# Shaping a minibinder for bacterial single-stranded DNA-binding protein

An aspartate in a loop of the target stands out at this site, since a strand and a helix of the binder both gather around it. The target is a bacterial single-stranded DNA-binding protein, and the binder is a 74-residue minibinder. Every structure here is computed, and every change in binding is a prediction rather than a measurement.

Target sequence: MAGSVNKVIIIGNLGQDPEIRNFDNGGKVANLSVATSETWKDRNTGERRERTEWHRVAIFNTALVGLAEQYLKKGSKVYLEGQLETRKWQDQSGQDRYTTEVVLRPYNGEMTFLDGKGDGGQDQAANPAPAPAGKDHDDEIPF

Starting binder: SEHMFYYRLKREPARIRRALERLLRRLQSMGYEAAIWVEELLDGGYYLFARVEDASKELVREIIEALSRLVARQ

Computed backbone of the complex, before any changes:
């Protein structure tokens, strides 16, 4: 059916330097971990509350990968437009796992740097909560 | 040093699965740490990935040629 929209817009901060992978048959990918935070006041208790969400971002646009490698680092603030993609993979035990990412492809991804480094670089954004420990399989999983 | 390869496919590479397995076995029998795997996208597409450690430039070129031929038959 025509008429679907799959678009994600994120402004957030990187939790670590971009992970860059170069493919020998051409192309590059950059993987980002981007935090978004909300703060509000709890209506019942009056206390300040904060919630941080971590977003997995994959950039397959070679030009944007080059810019990410050159200009982004841990803490950098970025504007992103991409699409949600969910991929299926199997862990060491053979169990299906699903990972959802915001993906920037050559035709429909955008990235703009929002880090005001030359302007003093003092961003009062709430500190994101530490990233949850991710499951890493160094030698056996894609990414 | 790690060398990686990827191909975006519109359908599962079932026709070339045995050839991919033979390529992986050959690399492993030559003493390389290597992997070839497929990730399914829920939109119906696939990524084909490969990696090999410490391959020479000549072997990397051979791997690219082999994978590209296999993907083209898909």
């Amino acid at each position: 059916m025509a008429g679907s929209v799959n678009k994600v817009i994120i402004i957030g901060n990187l939790g670590q330097d971009p992970e860059i992978r170069n493919f020998d048959n051409g192309g590059k990918v950059a993987n980002l971990s981007v935090a978004t935070s909300e703060t509000w006041k709890d209506r019942n208790t009056g206390e300040r509350r904060e919630r941080t969400e971590w977003h997995r971002v994959a950039i397959f646009n070679t030009a944007l990968v080059g810019l990410a490698e050159q200009y982004l680092k841990k803490g950098s603030k970025v504007y992103l437009e991409g699409q949600l993609e969910t991929r299926k993979w199997q862990d060491q035990s053979g169990q299906d796992r699903y990972t959802t990412e915001v993906v920037l492809r050559p035709y429909n991804g955008e990235m703009t740097f929002l880090d005001g480094k030359g302007d003093g670089g003092q961003d009062q954004a709430a500190n994101p909560a530490p990233a949850p420990a991710g499951k890493d399989h160094d030698d056996e999983i894609p990414f | 040093s790690e060398h990686m390869f990827y191909y975006r496919l519109k359908r599962e590479p079932a026709r070339i699965r045995r050839a991919l397995e033979r390529l992986l076995r050959r690399l492993q029998s030559m003493g390389y740490e290597a992997a070839i795997w497929v990730e399914e996208l829920l939109d119906g597409g696939y990524y084909l990935f490969a990696r090999v450690e410490d391959a020479s430039k000549e072997l990397v070129r051979e791997i690219i040629e082999a994978l590209s031929r296999l993907v083209a038959r898909q």

Each step makes one swap in the binder and compares the variant with the parent sequence, meaning the best design so far.

## The periphery and the start of the first strand

Does p.Ala66Phe, in the binder's second helix, help or hurt? Neither, by prediction, so the parent sequence stays. Neither alanine nor phenylalanine holds a steady contact with the target here. Binder Tyr47 picks up packing against target Arg105, with no evident benefit.

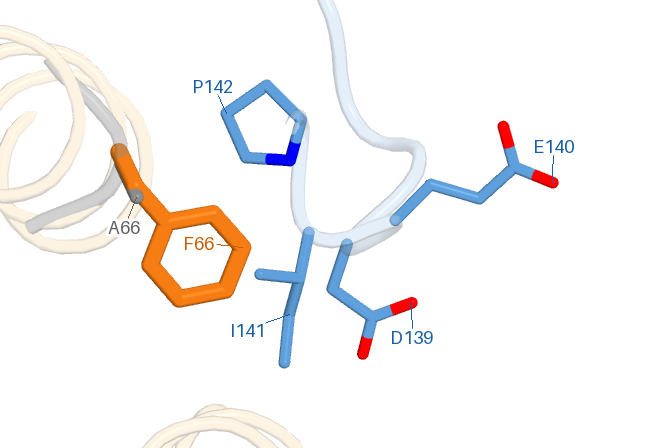
The p.Ala66Phe swap, with the old binder overlaid on the new pose, the old side chain gray, the new one orange, and target Asp139, Glu140, Ile141 and Pro142 blue. Throughout, dashed lines are the polar contacts of just the one model drawn; a bond that most other predictions lack is treated as absent in the text.

Which way does affinity move with p.Glu33Pro, in a binder loop? Predicted affinity stays put, and Glu33 remains. Proline removes a charge and restricts the backbone, but neither residue engages the target consistently. Binder Met4 loses its contact with target Arg21, apparently at little cost.

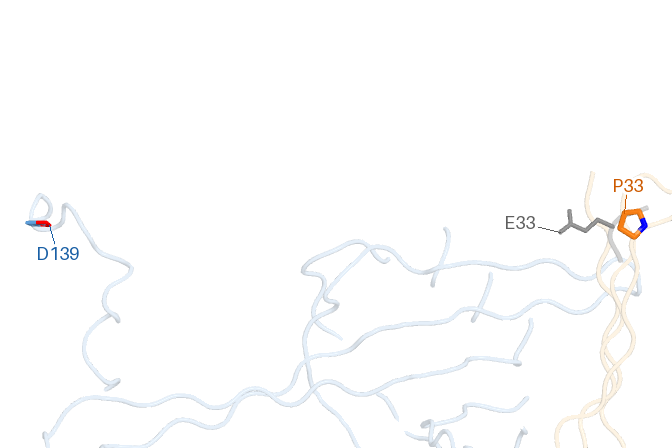
The p.Glu33Pro swap, shown with target Asp139.

Would you rate p.Glu2Arg, in the first strand, as positive, negative or null for predicted affinity? Null, most likely, and the swap is set aside. Glu2 forms a salt bridge with target Arg21, whereas arginine puts two positive charges together. Binder Met4 also leaves target Arg21, and binder Phe49 leaves target Phe23. The contacts alone would suggest a penalty, so this bridge near the chain's end may be worth little.

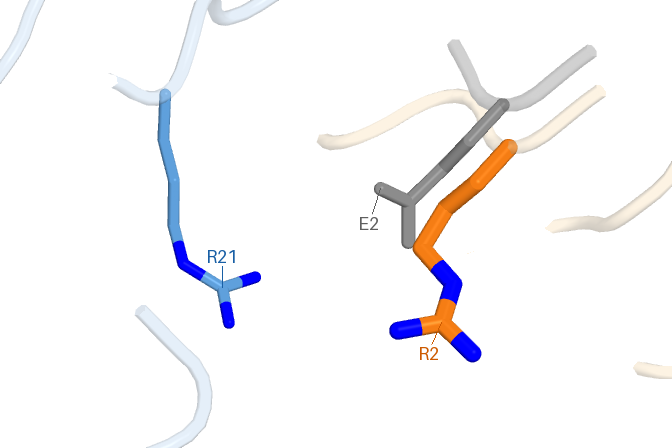
The p.Glu2Arg swap, shown with target Arg21.

## Around the target's Arg87 and Arg105

Would p.Leu41Phe, in the second strand, hurt the binder's grip? Yes, it is predicted to weaken binding, so leucine stays. Leu41 rests against target Arg87, but the phenylalanine variant cannot be placed reliably on the target. A larger, rigid ring may fit poorly here, though there are no dependable contacts to confirm it.

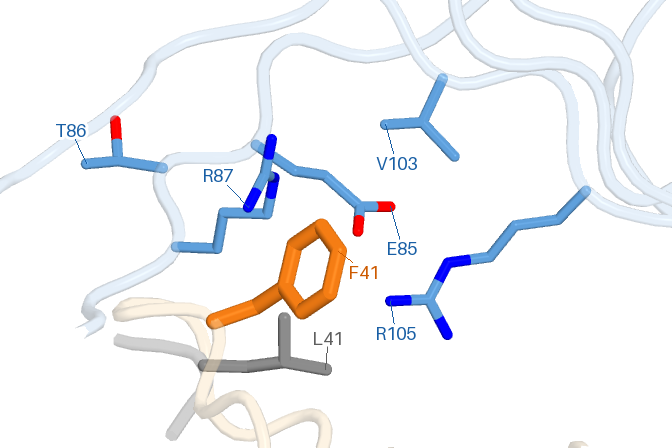
The p.Leu41Phe swap, with target Glu85, Thr86, Arg87, Val103 and Arg105.

Does p.Arg8Glu, in the first strand, weaken binding? No, it strengthens predicted binding, and Glu8 enters the parent sequence. Arg8 holds a positive charge close to target Arg105, and glutamate turns that repulsion into a salt bridge, which probably explains the gain. Compare binder position 2, where charge reversal makes little difference: charge pairs are not all equally valuable.

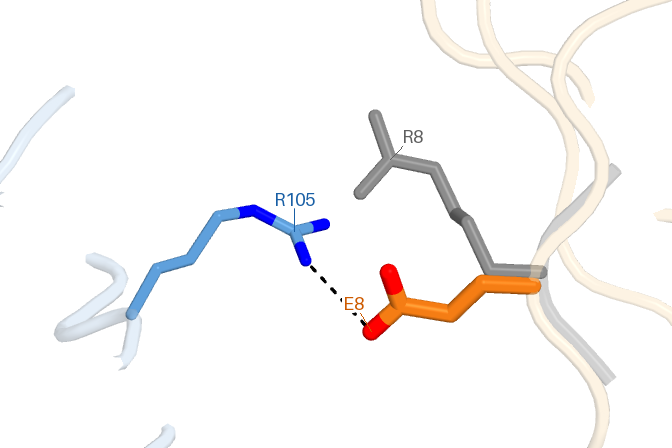
The p.Arg8Glu swap, shown with target Arg105.

Does p.Glu40Asp, in the second strand, help or hurt? Neither, as computed, and Glu40 is retained. Both residues make a backbone-to-backbone hydrogen bond with target Lys88, which a shorter side chain need not disturb. Binder Tyr47 loses a hydrogen bond to target Glu85 and packing against target Arg87, without a clear penalty.

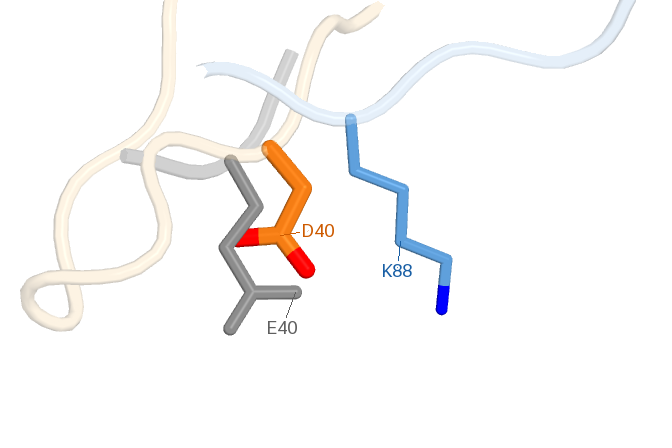
The p.Glu40Asp swap, shown with target Lys88.

In which direction does p.Leu42Thr, in the loop after the second strand, move affinity? Downward, by prediction, so Leu42 stays. Leucine lies against target Thr86 and Tyr98 while its backbone hydrogen-bonds to that of Thr86. The threonine variant has no trustworthy bound arrangement. Its shorter, more polar side chain plausibly cannot supply the packing that secures this loop.

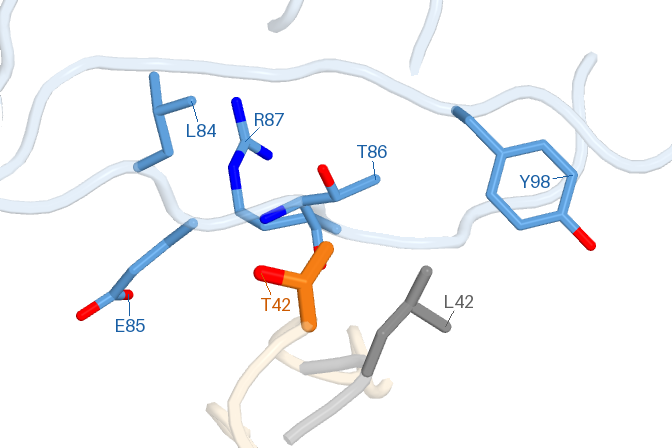
The p.Leu42Thr variant overlaid on the earlier design's pose, with target Leu84, Glu85, Thr86, Arg87 and Tyr98.

## The binder's sheet and second helix

Is p.Tyr6Phe, in the first strand, positive, negative or null for predicted affinity? Positive, most likely, and Phe6 joins Glu8 in the parent sequence. Either ring nestles against target Phe23 and Phe60, and a backbone hydrogen bond to target Asn25 persists. These unchanged contacts do not explain the gain. One possibility is that this nonpolar patch suits a ring without a hydroxyl, which is costly to bury unpaired.

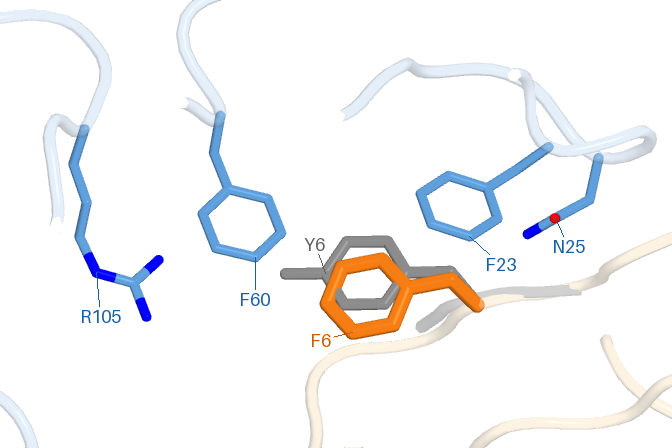
The p.Tyr6Phe swap, with target Phe23, Asn25, Phe60 and Arg105.

Would p.Ala66Phe hurt the grip of this updated parent sequence? No, modelled binding holds steady, and alanine remains. As before, neither side chain at this helix position makes lasting contact with the target, so the extra hydrophobic surface seems to have no partner.

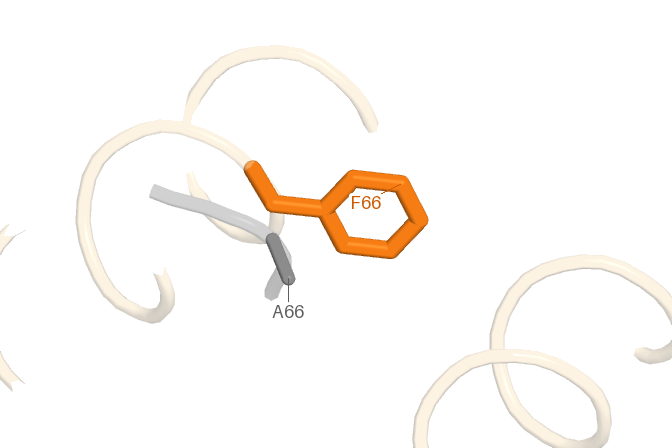
The p.Ala66Phe swap, with no target residue near enough to draw.

Does p.Leu41Tyr, in the second strand, weaken binding? Yes, it is predicted to, and leucine is kept. Where leucine touches target Arg87, tyrosine also reaches target Phe60, Glu85 and Val103 and hydrogen-bonds to Glu101. Binder Phe6 and Phe49 gain packing against target Val29 and Phe23, respectively.

However, the salt bridges from binder Glu8 to target Arg105 and from binder Glu39 to target Arg87 disappear. Glu39 also leaves target Trp89, and binder Asp43 comes near the like charge of target Glu85. Accommodating the ring appears to cost more than its new contacts repay.

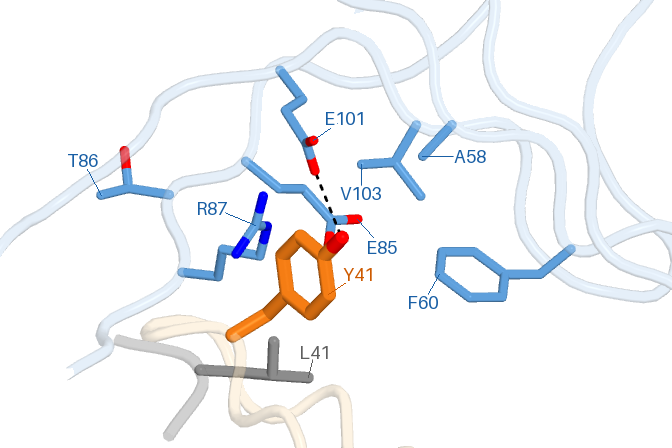
The p.Leu41Tyr swap, with target residues including Phe60, Glu85, Arg87, Glu101 and Val103.

## The target loop at Asp24 and Asn25

Where does affinity go with p.Ile64Ala, in the second helix? Nowhere, by prediction, and Ile64 stays. Isoleucine leans on target Asp24 and Asn25, while alanine only grazes Asn25. Hydrophobic packing against these polar residues probably contributes little.

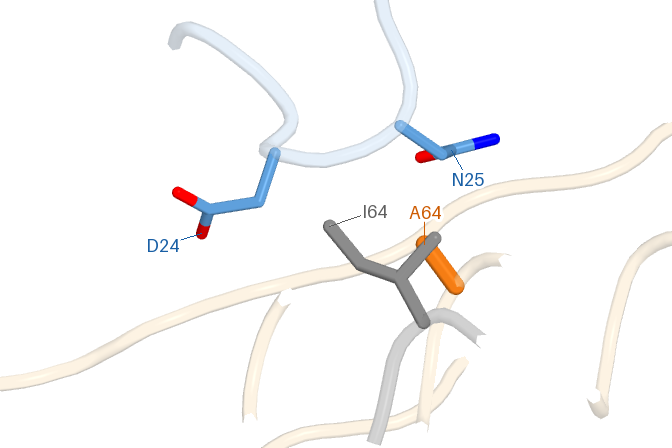
The p.Ile64Ala swap, with target Asp24 and Asn25.

How would you rate p.Phe5Leu, in the first strand: positive, negative or null? Most likely null for computed affinity, so Phe5 remains. In this parent sequence the ring touches target Asp24 and Asn25, and leucine keeps only the Asn25 contact. An aromatic side chain seems dispensable here.

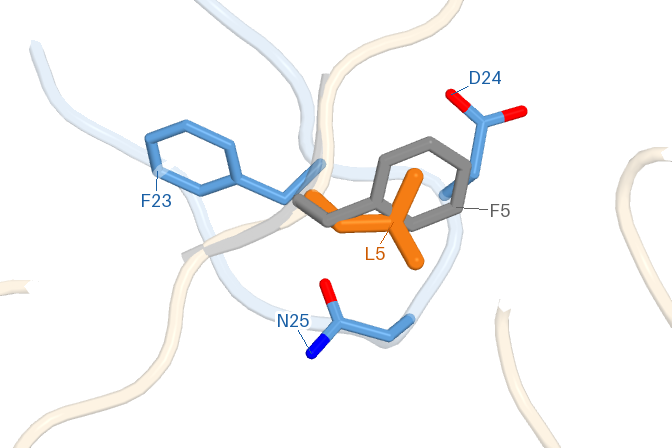
The p.Phe5Leu swap, with target Phe23, Asp24 and Asn25.

## The end of the second strand and its loop

Would p.Leu41Lys loosen the binder's grip? No, binding is expected to hold steady, and the parent sequence is unchanged. Lysine trades leucine's packing against target Arg87 for a salt bridge with target Glu85, while approaching the positive charge of target Arg105. These effects may cancel. Set beside the two aromatic swaps, this suggests that position 41 accepts a flexible chain more readily than a ring.

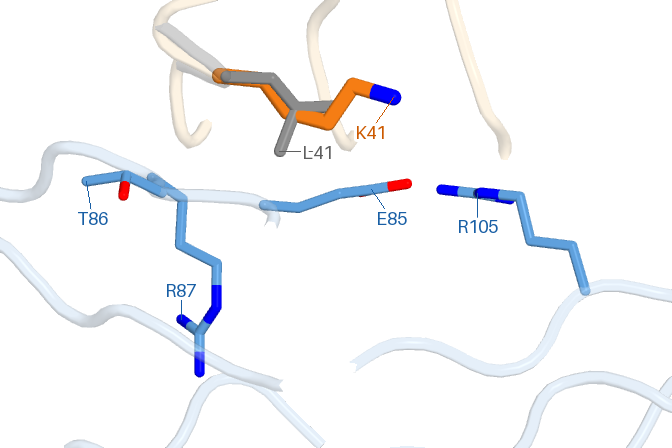
The p.Leu41Lys swap, with target Glu85, Thr86, Arg87 and Arg105.

Does p.Asp43Gly, in the adjoining loop, weaken binding? No, it strengthens predicted binding greatly, and Gly43 is carried forward with Phe6 and Glu8. Aspartate only brushes target Leu84, and glycine has no steady target contact. Binder Trp37 gains packing against target Phe143, while binder Leu41 and Tyr47 lose theirs against target Arg87.

These contacts do not account for so large a gain. Glycine may let the loop adopt a more comfortable backbone shape, or it may help by removing a negative charge from the neighbourhood of target Glu85.

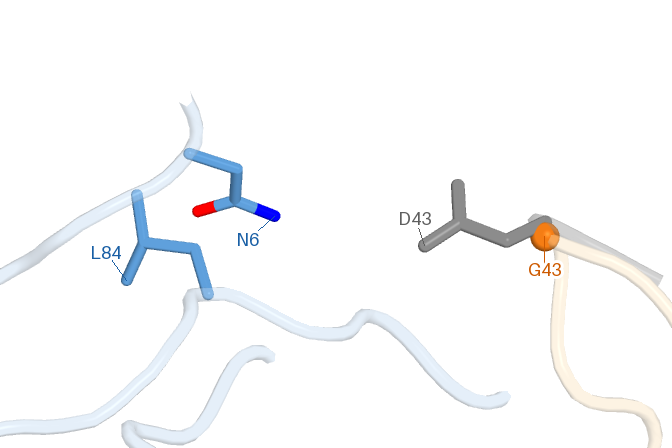
The p.Asp43Gly swap, with target Asn6 and Leu84.

## The first helix and the target's tail

Does p.Glu21Gln, in the first helix, help or hurt? Neither, in the prediction, so Glu21 stays. Glutamate has no regular partner on the target, whereas neutral glutamine settles against target Phe143. Binder Trp37 loses its contact with that same ring, so one contact may simply replace another.

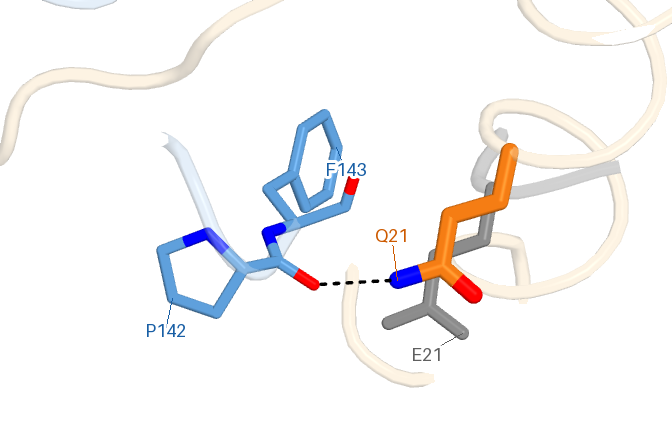
The p.Glu21Gln swap, with target Pro142 and Phe143.

Which way does affinity move with p.Arg17Glu, in the same helix? Computed affinity stays level, and Arg17 is retained. Neither residue engages the target steadily, which probably explains why reversing the charge matters so little. Binder Trp37 again parts from target Phe143, suggesting that this contact is not the main source of the benefit from Gly43.

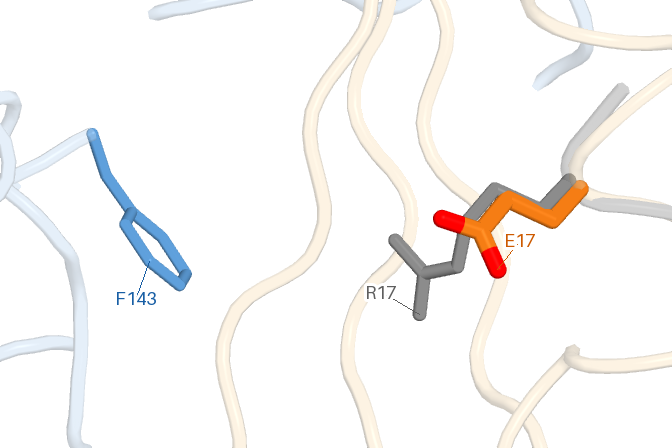
The p.Arg17Glu swap, shown with target Phe143.

## The target segment from Arg21 to Asn25

Is p.Glu2Pro, in the first strand, positive, negative or null for predicted affinity? Null, most likely, and Glu2 remains. Proline gives up the salt bridge with target Arg21 and finds no replacement. Together with the arginine variant, this argues that the bridge is optional.

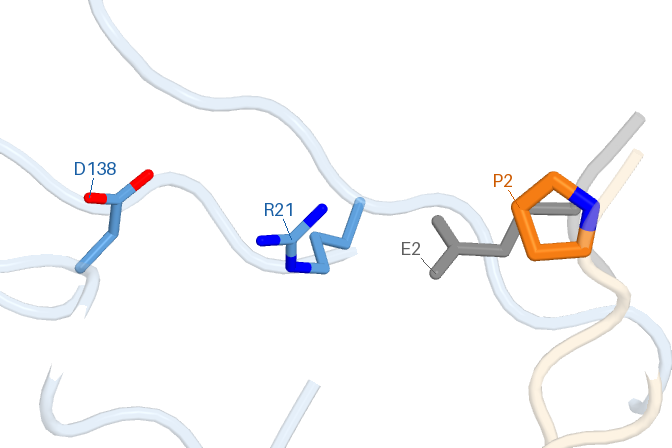
The p.Glu2Pro swap, with target Arg21 and Asp138.

Would p.Ile64Lys, in the second helix, hurt the binder's hold? No, predicted binding is about the same, and isoleucine stays. Lysine keeps the contact with target Asn25 but loses the one with Asp24, forming no salt bridge despite their opposite charges. Binder Phe5 gains contact with Asn25, and binder Tyr47 replaces Trp37 against target Phe143. As with alanine, the position looks tolerant.

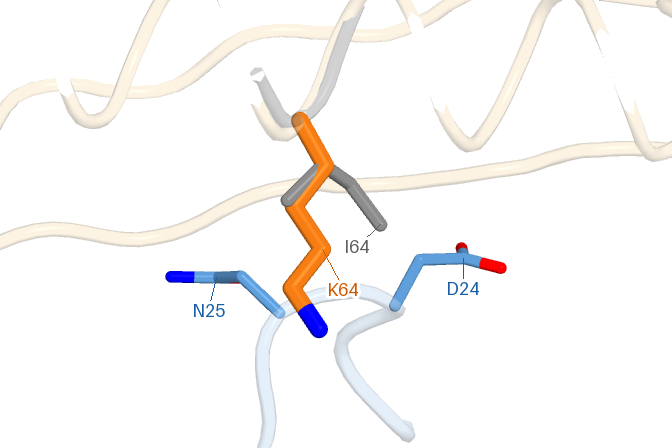
The p.Ile64Lys swap, with target Asp24 and Asn25.

Does p.Met4Leu, in the first strand, weaken binding? No, modelled binding looks unaffected, and Met4 is kept. Both side chains lie against target Arg21 and Phe23, and the backbone hydrogen bonds to target Asp24 survive, although binder Trp37 leaves target Phe143. One medium-sized hydrophobic residue seems to serve as well as the other.

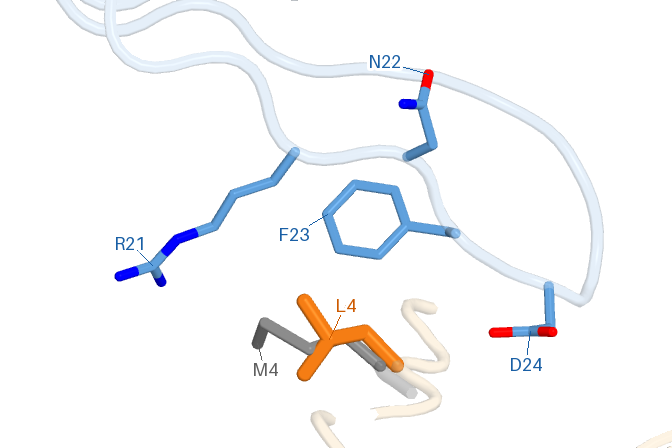
The p.Met4Leu swap, with target Arg21, Asn22, Phe23 and Asp24.

## The whole interface

The best design in the series combines p.Tyr6Phe, p.Arg8Glu and p.Asp43Gly. It is predicted to bind far better than the starting binder, and its interface is modelled with confidence.

Final binder: SEHMFFYELKREPARIRRALERLLRRLQSMGYEAAIWVEELLGGGYYLFARVEDASKELVREIIEALSRLVARQ

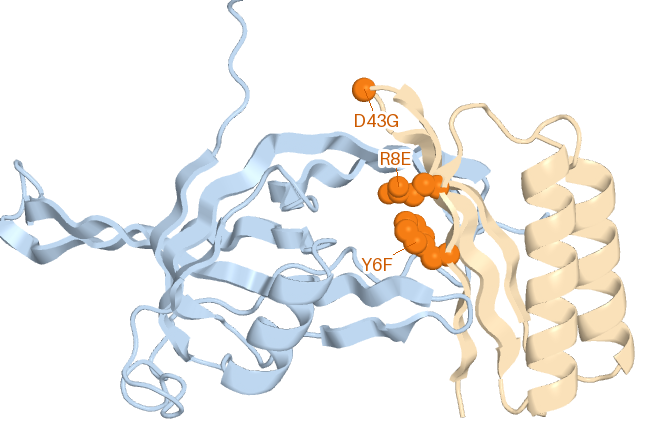
The final complex, with the target pale blue, the binder pale orange, and side chains that differ from the start as orange spheres.

What does this target want from a binder? Along the binder's first strand, the predictions favor backbone hydrogen bonds to target Asp24 and Asn25, with methionine or leucine at position 4. They prefer phenylalanine to tyrosine at position 6, against target Phe23 and Phe60, and glutamate at position 8, opposite target Arg105.

Along the second strand and its loop, the favored design pairs the backbones of binder positions 40 and 42 with target Lys88 and Thr86. It keeps hydrophobic Leu42 against target Thr86 and Tyr98, followed by glycine at position 43, the swap with the largest predicted benefit. Binder Glu39 bridges to target Arg87, and binder Tyr47 meets target Phe60 and Arg105, though no swap tests either directly.

The predictions argue against arginine at binder position 8, phenylalanine or tyrosine at 41, threonine at 42 and aspartate at 43. Binder positions 2, 5, 17, 21, 33, 40, 64 and 66 tolerate the swaps tried, but none of those swaps brings a clear predicted gain.